The target was the ubiquitin-like domain of DNA damage-inducible protein 1 from Neurospora crassa. Its site comprised a set of β-strands and the loops beside them. The binder was an antibody Fv, numbered here sequentially along each of its chains, VH and VL. All structures and binding outcomes were in silico predictions, not measurements.

Target sequence: MQITIAIQDTTGDDQDFLSLQVFPDMTLETLRNSIQAETSHHPSTQHLYHNGNLITDNSKTLTQLNVTDGDMLALHVRETQR

Starting Fv: VH: QVQLVQSGAEVKKPGASVKVSCKASGYTFTDFYMHWVRQAPGQGLEYMGWINPESGDTNYAQKFQGRVTMTRDTSISTVYMEVRRLRSDDTAVYYCATMIPNHTVWGQGTLVTVSS VL: DIVMTQSPSSLSASVGDRVTITCRASQNIRSRLHWYQHEPGKAPKLLIYAASYLMGGVTSRFSGSGSGTDFTLTISTLQPEDFATYYCLQSYSRPRTFGGGTKVDIK

The predicted pose of the binder on its target:
């Protein structure tokens, strides 16, 4: 299936788009590694949102996260520590 | 799902203030900016500014500097927009909006009427 | 502020027509331009973002093109539900600014 990663700035406007070919049984961890391979953003800086909700459990599959063909995820890149 | 619900219509006299609320649900409120836009009768859309719900930081269009204040209460996922020293040309429908991929999310609009 | 000049301000068209709406920015805004549809009594709806990306759930009759200063929204085959006012919005520079709108009326 194909999904799009919308890389957004802090205002919520899209700056870049990344199309990825993924599998429904792929884990979120594997997705983060694919994003790193394409963008050089380390997984620890990747804040991913599905329909506005942060997704965090790296062991869940895209199916378990309710990600379907043609979906768009938001990516906010920022430091994980405060 | 993702929803923005605004407070009801208001009628004000010139010189008064109005405060419109926008309650968010169905998404991570703190992580997406809230934008405000208005439309006067017979006019186009006019951008007013944004608030970052996490920090409370704001940015206002120059036309509204000094008259508009945006605030938020993260405990109830709500943003407030206040316009002071109202004039008759502030009569408009006021919208809150957030940008979430797969969704355009706008509030239903709040009509503010300023009449003497 | 970046001035967005939208053309035409209004047009009349028949069902089945191809409609083209343009926006010109007063400076280079890359592809940071978005197209909204606004029906009276409803909230605005985002159709196209970043000049050419179609929002999920939006009919493929809509398409966007352009970069830099000149942008176009195209409706390939106008349908009854497409009669509305259309706005461009730039997000390149603060504050964000709308174009003046294009009202599409039935002929």
């Amino acid at each position: 299936m194909q999904i799009t990663i919308a890389i957004q700035d802090t205002t919520g406007d899209d700056q870049d788009f990344l199309s990825l070919q993924v599998f429904p049984d792929m884990t979120l961890e594997t997705l983060r590694n694919s994003i790193q391979a394409e963008t050089s953003h380390h997984p620890s800086t990747q804040h991913l949102y599905h329909n506005g909700n942060l997704i965090t459990d790296n062991s869940k599959t895209l199916t378990q996260l309710n990600v379907t063909d043609g979906d768009m995820l938001a990516l906010h890149v920022r430091e994980t520590q405060r | 799902q993702v929803q923005l619900v605004q407070s009801g219509a208001e009628v004000k006299k010139p010189g008064a203030s109005v405060k419109v609320s926008c309650k968010a649900s169905g998404y991570t409120f703190t992580d997406f900016y809230m934008h405000w836009v208005r439309q006067a009768p017979g006019q186009g859309l006019e951008y007013m500014g944004w608030i970052n719900p996490e920090s409370g930081d704001t940015n206002y269009a120059q036309k509204f500097q000094g008259r508009v204040t945006m605030t938020r209460d993260t405990s109830i996922s709500t943003v407030y927009m206040e316009v002071r020293r109202l004039r008759s040309d502030d009569t408009a429908v006021y919208y809150c909006a957030t940008m979430i991929p797969n969704h355009t999310v706008w509030g239903q609009g709040t009509l503010v009427t300023v009449s003497s | 502020d970046i001035v967005m000049t939208q053309s035409p301000s209004s047009l009349s068209a028949s069902v089945g027509d191809r409609v083209t709406i343009t926006c010109r920015a007063s400076q280079n805004i890359r592809s940071r331009l978005h197209w909204y549809q606004h029906e009276p009594g409803k909230a605005p709806k985002l159709l196209i973002y970043a000049a050419s990306y179609l929002m999920g759930g939006v009919t493929s009759r809509f398409s966007g093109s352009g970069s830099g200063t000149d942008f176009t929204l195209t409706i390939s085959t106008l349908q009854p539900e497409d009669f509305a006012t259309y706005y461009c919005l730039q997000s390149y520079s603060r504050p964000r600014t709308f174009g003046g709108g294009t009202k599409v009326d039935i002929k």

In the starting model, VH CDR-H1 lay along target Y49, G52 and N53, while CDR-H3 reached from target N51 to A6, Q8, M72 and A74. VL met target D13, Q15, F17 and M72. Each variant was compared with the parent sequence, meaning the best design up to that point.

## Variant 1: VH F32R + VL R96V

Once VH F32R + VL R96V was introduced, the Fv became a much weaker predicted binder. VH F32 had rested against target Y49, G52, A74 and H76, and VL R96 had formed a salt bridge with target D13. The variant could not be placed reliably on the target, so its new contacts were unknown. A flexible, charged arginine was plausibly a poor substitute for a flat ring on this largely uncharged patch, although valine also removed a charge pair.

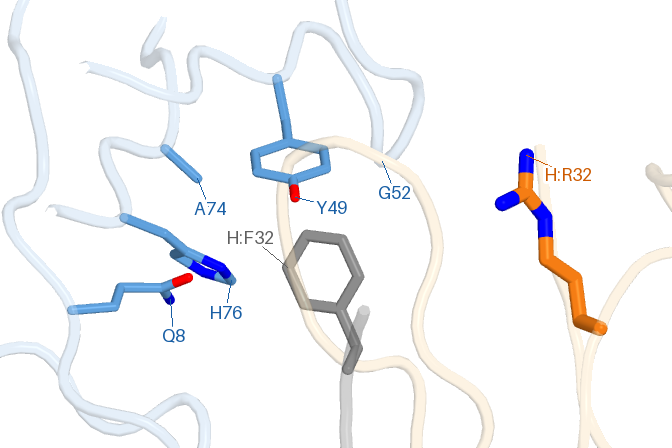
VH F32R laid onto the parent's pose near target Y49, G52, A74 and H76, with the old side chain gray, the new one orange and target residues blue. Only one of the repeated predictions is pictured each time, with dashes for its possible hydrogen bonds; the text goes by what most predictions agree on, which may be fewer bonds.

## Variant 2: VH N102L + VL S91F

Following VH N102L + VL S91F, the complex showed severely impaired binding in the model. VH N102 had lain against target M72 and hydrogen-bonded to its backbone, whereas VL S91 had only grazed target D13. No dependable pose emerged. Leucine has no side-chain groups for hydrogen bonding, and phenylalanine added considerable bulk near an acidic loop, so either could have been responsible.

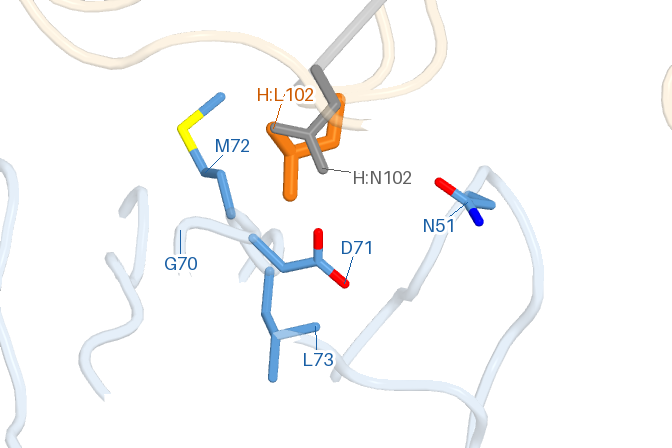
VH N102L with target N51, D71 and M72.

## Variant 3: VH I100D + VL R96D

After VH I100D + VL R96D, the Fv was expected to hold the target far more loosely than the parent sequence did. VH I100 had covered target N51 and G52, and VL R96 had paired with target D13. The binding mode of the variant was uncertain. Aspartate at VH 100 would exchange a nonpolar contact for a charge that is costly to bury, while at VL 96 it could repel target D13.

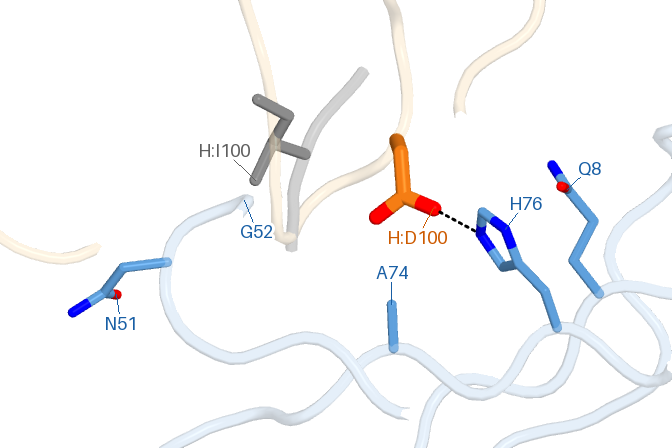
VH I100D with target N51, G52 and A74.

## Variant 4: VH Y33G + VL R96E

Compared with the parent sequence, VH Y33G + VL R96E was predicted to enhance affinity. VH Y33 had hydrogen-bonded to target T10 and leaned on T10 and T11, whereas glycine scarcely reached T11. VL E96 replaced the salt bridge with a like charge near target D13.

Neither local change explained the gain. Elsewhere, however, VH W50 came against target T11 and VH N102 gained a hydrogen bond to target D71, suggesting that removing the tyrosine ring let the surfaces settle differently. The salt bridge was evidently dispensable in this setting. Both substitutions were carried forward.

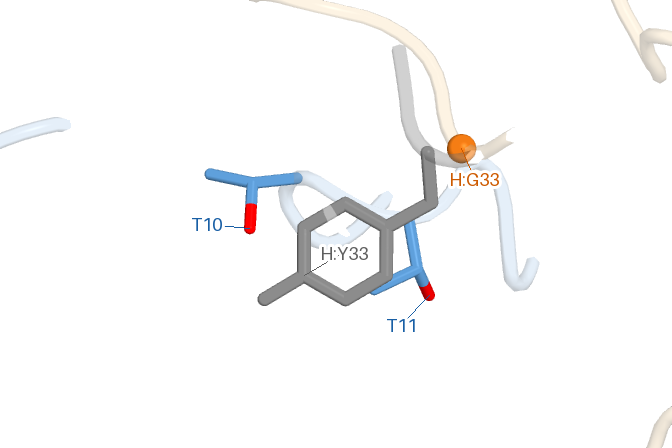
VH Y33G with target T10 and T11.

## Variant 5: VH P101R + N102H

With VH P101R + N102H, predicted recognition of the target deteriorated sharply. VH P101 had fitted against target A6, Q8, M72 and A74, while VH N102 had hydrogen-bonded to target N51, D71 and the M72 backbone. The model gave no trustworthy arrangement for the variant. Two larger side chains, together with the loss of proline's backbone constraint, may have disrupted the close fit of CDR-H3.

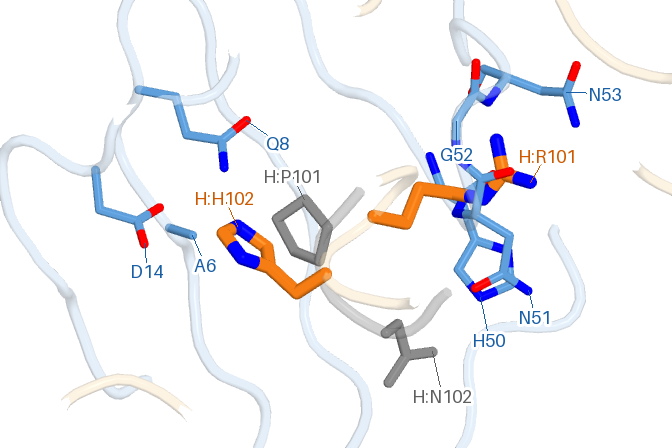
VH P101R + N102H laid onto the parent's pose near target A6, Q8, D14 and N51.

## Variant 6: VH N102T + VL Y49N

VH N102T + VL Y49N rendered the Fv much less potent at binding in the prediction. Besides replacing the hydrogen-bonding amide of VH N102, it removed a framework ring, VL Y49, that had contacted target D14, F17 and M72 and hydrogen-bonded to D14. The variant's contacts could not be established. Threonine may have been too short to reach the partners of VH N102, and asparagine at VL 49 too small and polar to cover target F17 and M72.

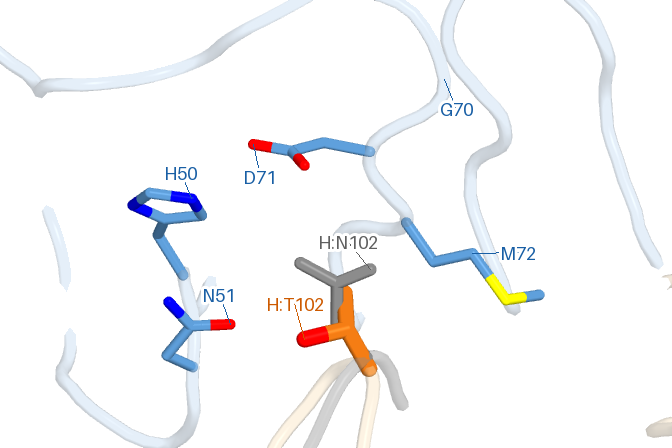
VH N102T laid onto the parent's pose near target N51, D71 and M72.

## Variant 7: VH S55D + I100Y + VL E96R

Once VH S55D + I100Y + VL E96R was introduced, the Fv became a tighter predicted binder. VH 55 made no persistent target contact as either residue. Where VH I100 had covered target N51 and G52, tyrosine lay against target G12 and hydrogen-bonded to the T11 backbone. Restoring VL R96 turned a likely repulsion with target D13 back into a salt bridge.

VH P101 lost contact with target A6, Q8 and A74, but VH N102 gained a hydrogen bond to Q8 and a contact with A74. Both the tyrosine and the recovered charge pair were plausible contributors. All three substitutions entered the parent sequence.

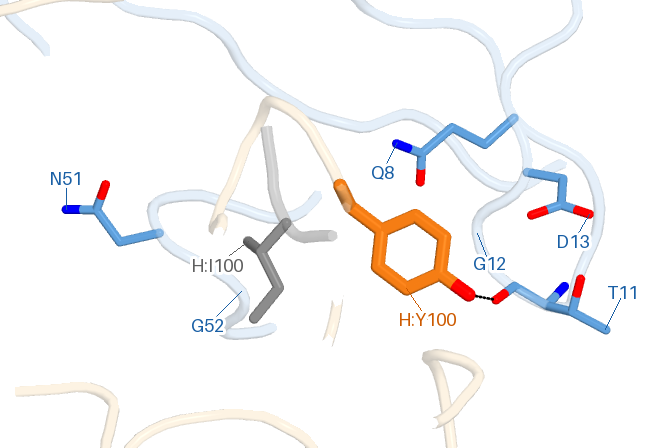
VH I100Y with target T11, G12, N51 and G52.

## Variant 8: VH H103L + VL A50G

Following VH H103L + VL A50G, the modelled complex showed improved binding. Both positions lost contact: leucine only brushed target G52, against which histidine had rested, and glycine gave up the alanine's contact with target F17. VH P101 now met F17 instead, possibly using space vacated by the methyl group. Other contacts with target T11, G12 and D14 disappeared, so the contacts explained the gain only in part. Both substitutions were retained.

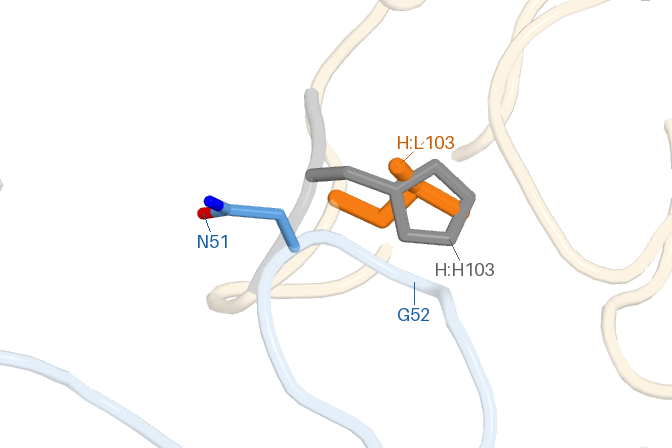
VH H103L with target N51 and G52.

## Variant 9: VH M99E + VL R96S

After VH M99E + VL R96S, the Fv was predicted to hold the target far more loosely than the parent sequence did. VH M99 had made no lasting target contact, whereas glutamate lay against target G12, with hydrogen bonds involving target Q8 and the G12 backbone. VL S96 lost the salt bridge to target D13, and VH E54 lost its pairing with target R78, although VL R30 gained one with target D16.

The added contacts therefore did not signal better binding. Burying a carboxylate near the acidic target loop may have been costly. Loss of VL R96 could have contributed, but variant 4 had improved without it.

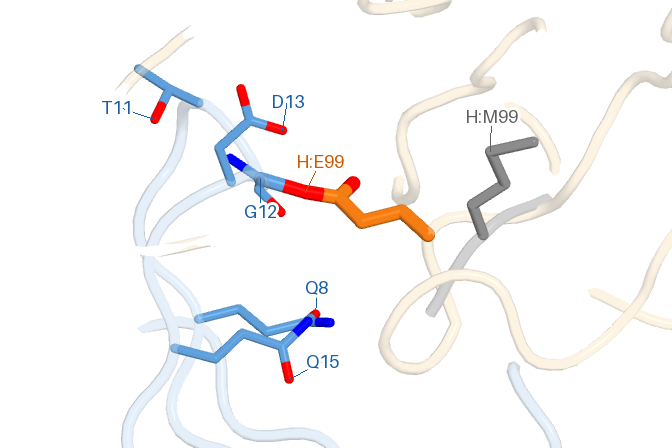
VH M99E with target Q8, G12 and D13.

## Variant 10: VH G33Y + Y100V

Relative to the parent sequence, VH G33Y + Y100V was predicted to reduce affinity greatly. The restored VH Y33 contacted target T11, but VH W50 no longer did. VH V100 still met target G12 but lacked the tyrosine's hydrogen bond to the T11 backbone. VH F32 also lost target A74, and VL R94 lost a salt bridge to target D13. The result was consistent with a preference for a small residue at VH 33 and tyrosine at VH 100, without separating the two.

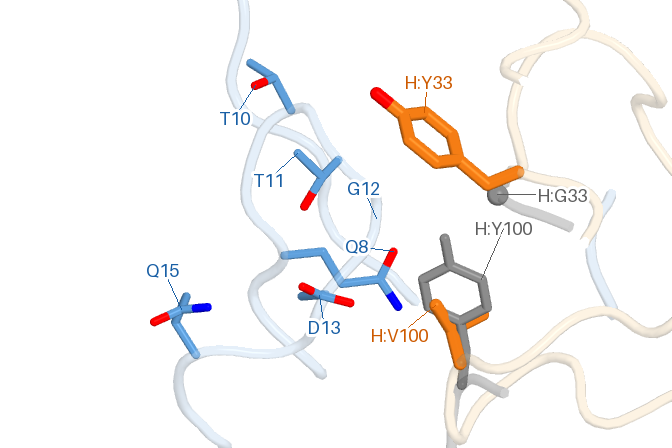
VH G33Y + Y100V with target T10, T11, G12 and D13.

## Variant 11: VH G26N + G33Q

With VH G26N + G33Q, predicted recognition continued essentially unaltered. VH 26 kept its hydrogen bond to target N53, which used the binder's backbone and so needed no particular side chain. Unlike glycine, VH Q33 reached the target, touching G12 and hydrogen-bonding to the T11 backbone. VL R32 also gained a salt bridge with target D16. A flexible side chain thus appeared tolerable at VH 33, but brought no net benefit in this pair, and the parent sequence was kept.

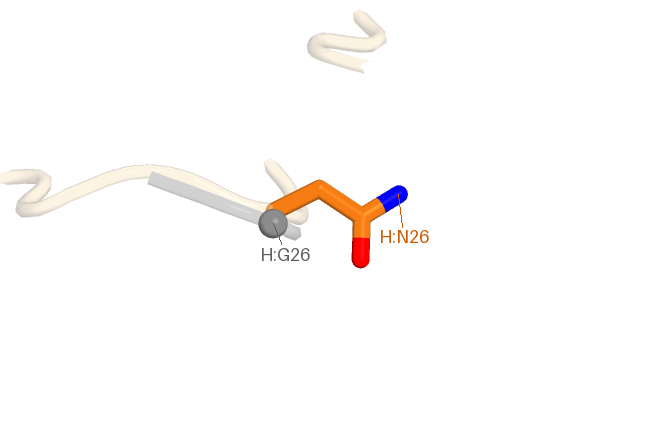
VH G26N, with no target residue close enough to be drawn.

## Variant 12: VH T28S + VL S91L

VH T28S + VL S91L rendered the Fv more potent at binding in the model. VH S28 kept the backbone-to-backbone hydrogen bond with target G52, but lost the threonine's contact with target Y49 and its side-chain bonds to the G52 and L54 backbone. VL L91 made no consistent target contact, whereas serine had grazed D13.

The gain appeared to be indirect. VH N102 acquired hydrogen bonds to target D14 and to the backbone of G12 and D14. In this model, VH Y100 lay across target A6, M72, L73 and A74 and hydrogen-bonded to the backbone of N51 and G52. Either substitution might have encouraged this seating of CDR-H3, and both were carried forward.

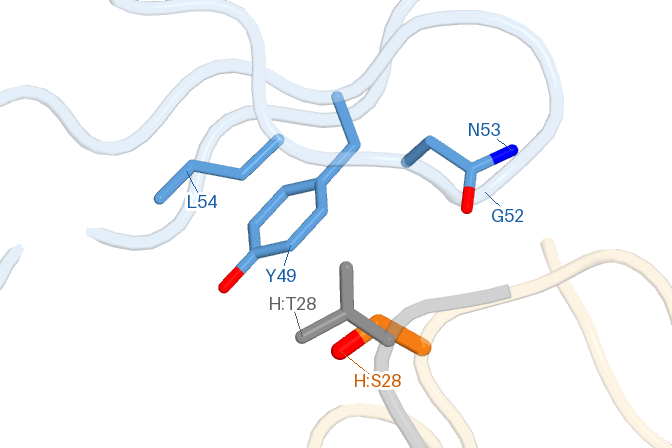
VH T28S with target Y49, G52, N53 and L54.

## Variant 13: VH Y27Q + Y100W

Once VH Y27Q + Y100W was introduced, the Fv became a far weaker predicted binder. VH Y27 had rested on target G52, and VH Y100 had combined nonpolar contact on the strands with hydrogen bonds to the target backbone. No reliable complex was obtained. Tryptophan is larger and lacks the hydroxyl, so it may not have fitted the same space, although the loss of the VH 27 ring could also have mattered.

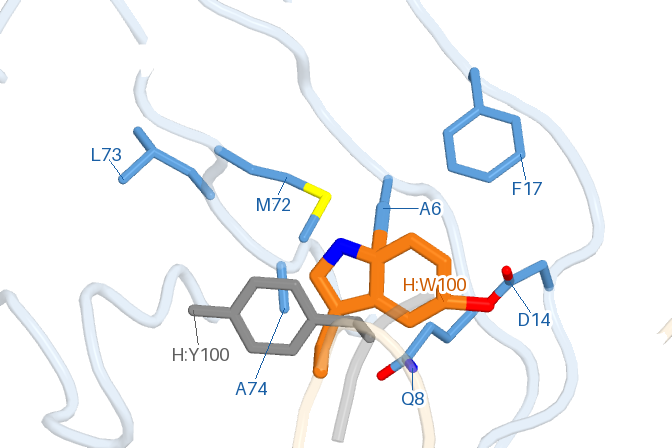
VH Y100W with target A6, M72, L73 and A74.

## Variant 14: VH D31G + F32L + VL Y49F

Following VH D31G + F32L + VL Y49F, the complex showed greatly impaired binding in the prediction. VH D31 had hydrogen-bonded to target Y49 and formed a salt bridge with target R82, whereas glycine only skimmed target Y49 and H76. VH L32 made marginal contact with target Q8 and G52, in place of the ring's broad contact with target Y49, G52, A74 and H76. VL F49 preserved the contacts with target F17 and M72, which pointed to the CDR-H1 substitutions as the likelier cause. The hydrogen bonds from VH G26 to target N53 and from VH N102 to target D14 were also lost.

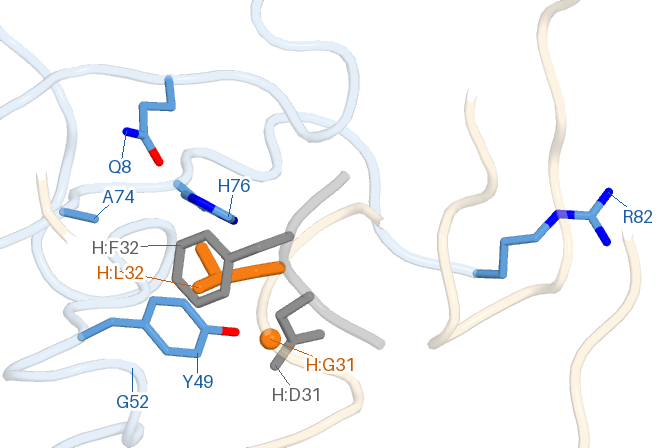
VH D31G + F32L with target Y49, G52, H76 and R82.

## Variant 15: VH Y100I + VL G50A + L91S

After VH Y100I + VL G50A + L91S, which restored three starting residues, the Fv was expected to hold the target more loosely than the parent sequence did. VH I100 touched target N51 and G52 but replaced neither the tyrosine's hydrogen bonds nor its reach across the strands. VL A50 regained target F17, and VL S91 stayed clear of the target.

The pose shifted: VH P101 left target F17 for A6 and Q8, and VH N102 lost its bond to the target G12 backbone. This partial return to the starting arrangement suggested that some or all of the replaced residues had supported the newer seating of CDR-H3.

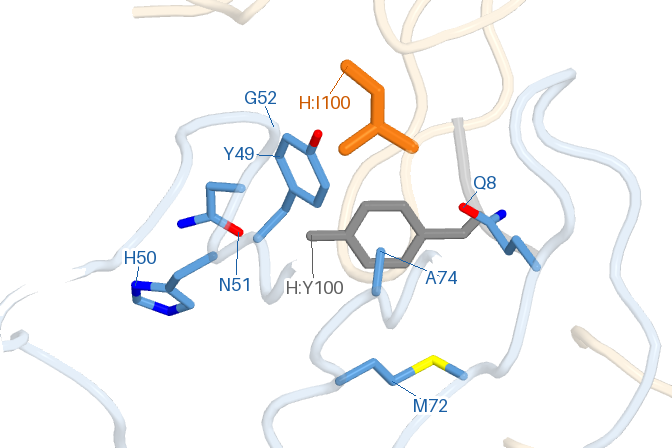
VH Y100I with target N51, G52, M72 and A74.

## Final design

The best design overall was variant 12, which differed from the start by VH T28S + Y33G + S55D + I100Y + H103L and VL A50G + S91L. It was predicted to bind far better than the starting Fv, with a confidently modelled interface.

Final Fv: VH: QVQLVQSGAEVKKPGASVKVSCKASGYSFTDFGMHWVRQAPGQGLEYMGWINPEDGDTNYAQKFQGRVTMTRDTSISTVYMEVRRLRSDDTAVYYCATMYPNLTVWGQGTLVTVSS VL: DIVMTQSPSSLSASVGDRVTITCRASQNIRSRLHWYQHEPGKAPKLLIYGASYLMGGVTSRFSGSGSGTDFTLTISTLQPEDFATYYCLQLYSRPRTFGGGTKVDIK

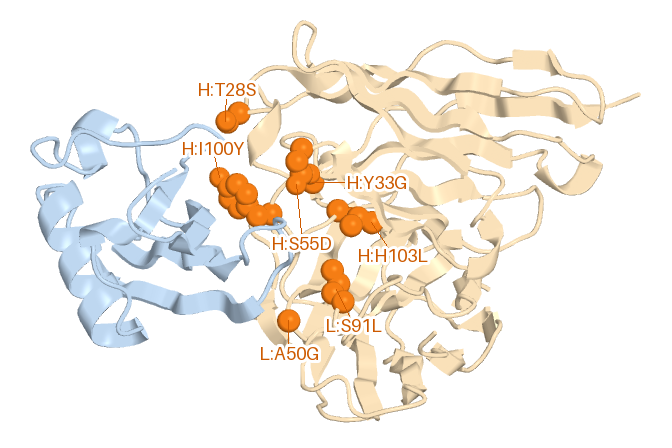
The final complex, with the target pale blue, the binder pale orange and side chains that differ from the start shown as orange spheres.

## What the predictions favored

Because substitutions were always made in combination, the preferences at individual positions are inferences. On the target strands, the predictions favored aromatic and compact nonpolar side chains. These were VH F32 against target Y49, G52, A74 and H76, VH Y100 across target A6 and M72 to A74, and VH P101 with the VL Y49 ring against target F17 and M72. Tyrosine appeared to suit VH 100 because it could also hydrogen-bond to the target backbone.

Around this core, the target loops favored polar partners. The CDR-H1 backbone at VH 26 and 28 bonded to target N53 and G52, and the VH N102 amide engaged target G12 and D14. Charges were complementary, with VH D31 and E54 facing target R82 and R78, and VL R94 and R96 facing target D13, although one improved variant lacked VL R96. Glycine at VH 33 and VL 50 seemed to leave useful room for neighboring residues, and glutamine was tolerated at VH 33.

The predictions disfavored variants that placed charges at VH 32 or VH 99 to 101, or that replaced VH F32, Y100 or N102. Additional contacts were not enough in themselves, and several predicted gains came with substitutions that reduced direct contact while the rest of the interface rearranged.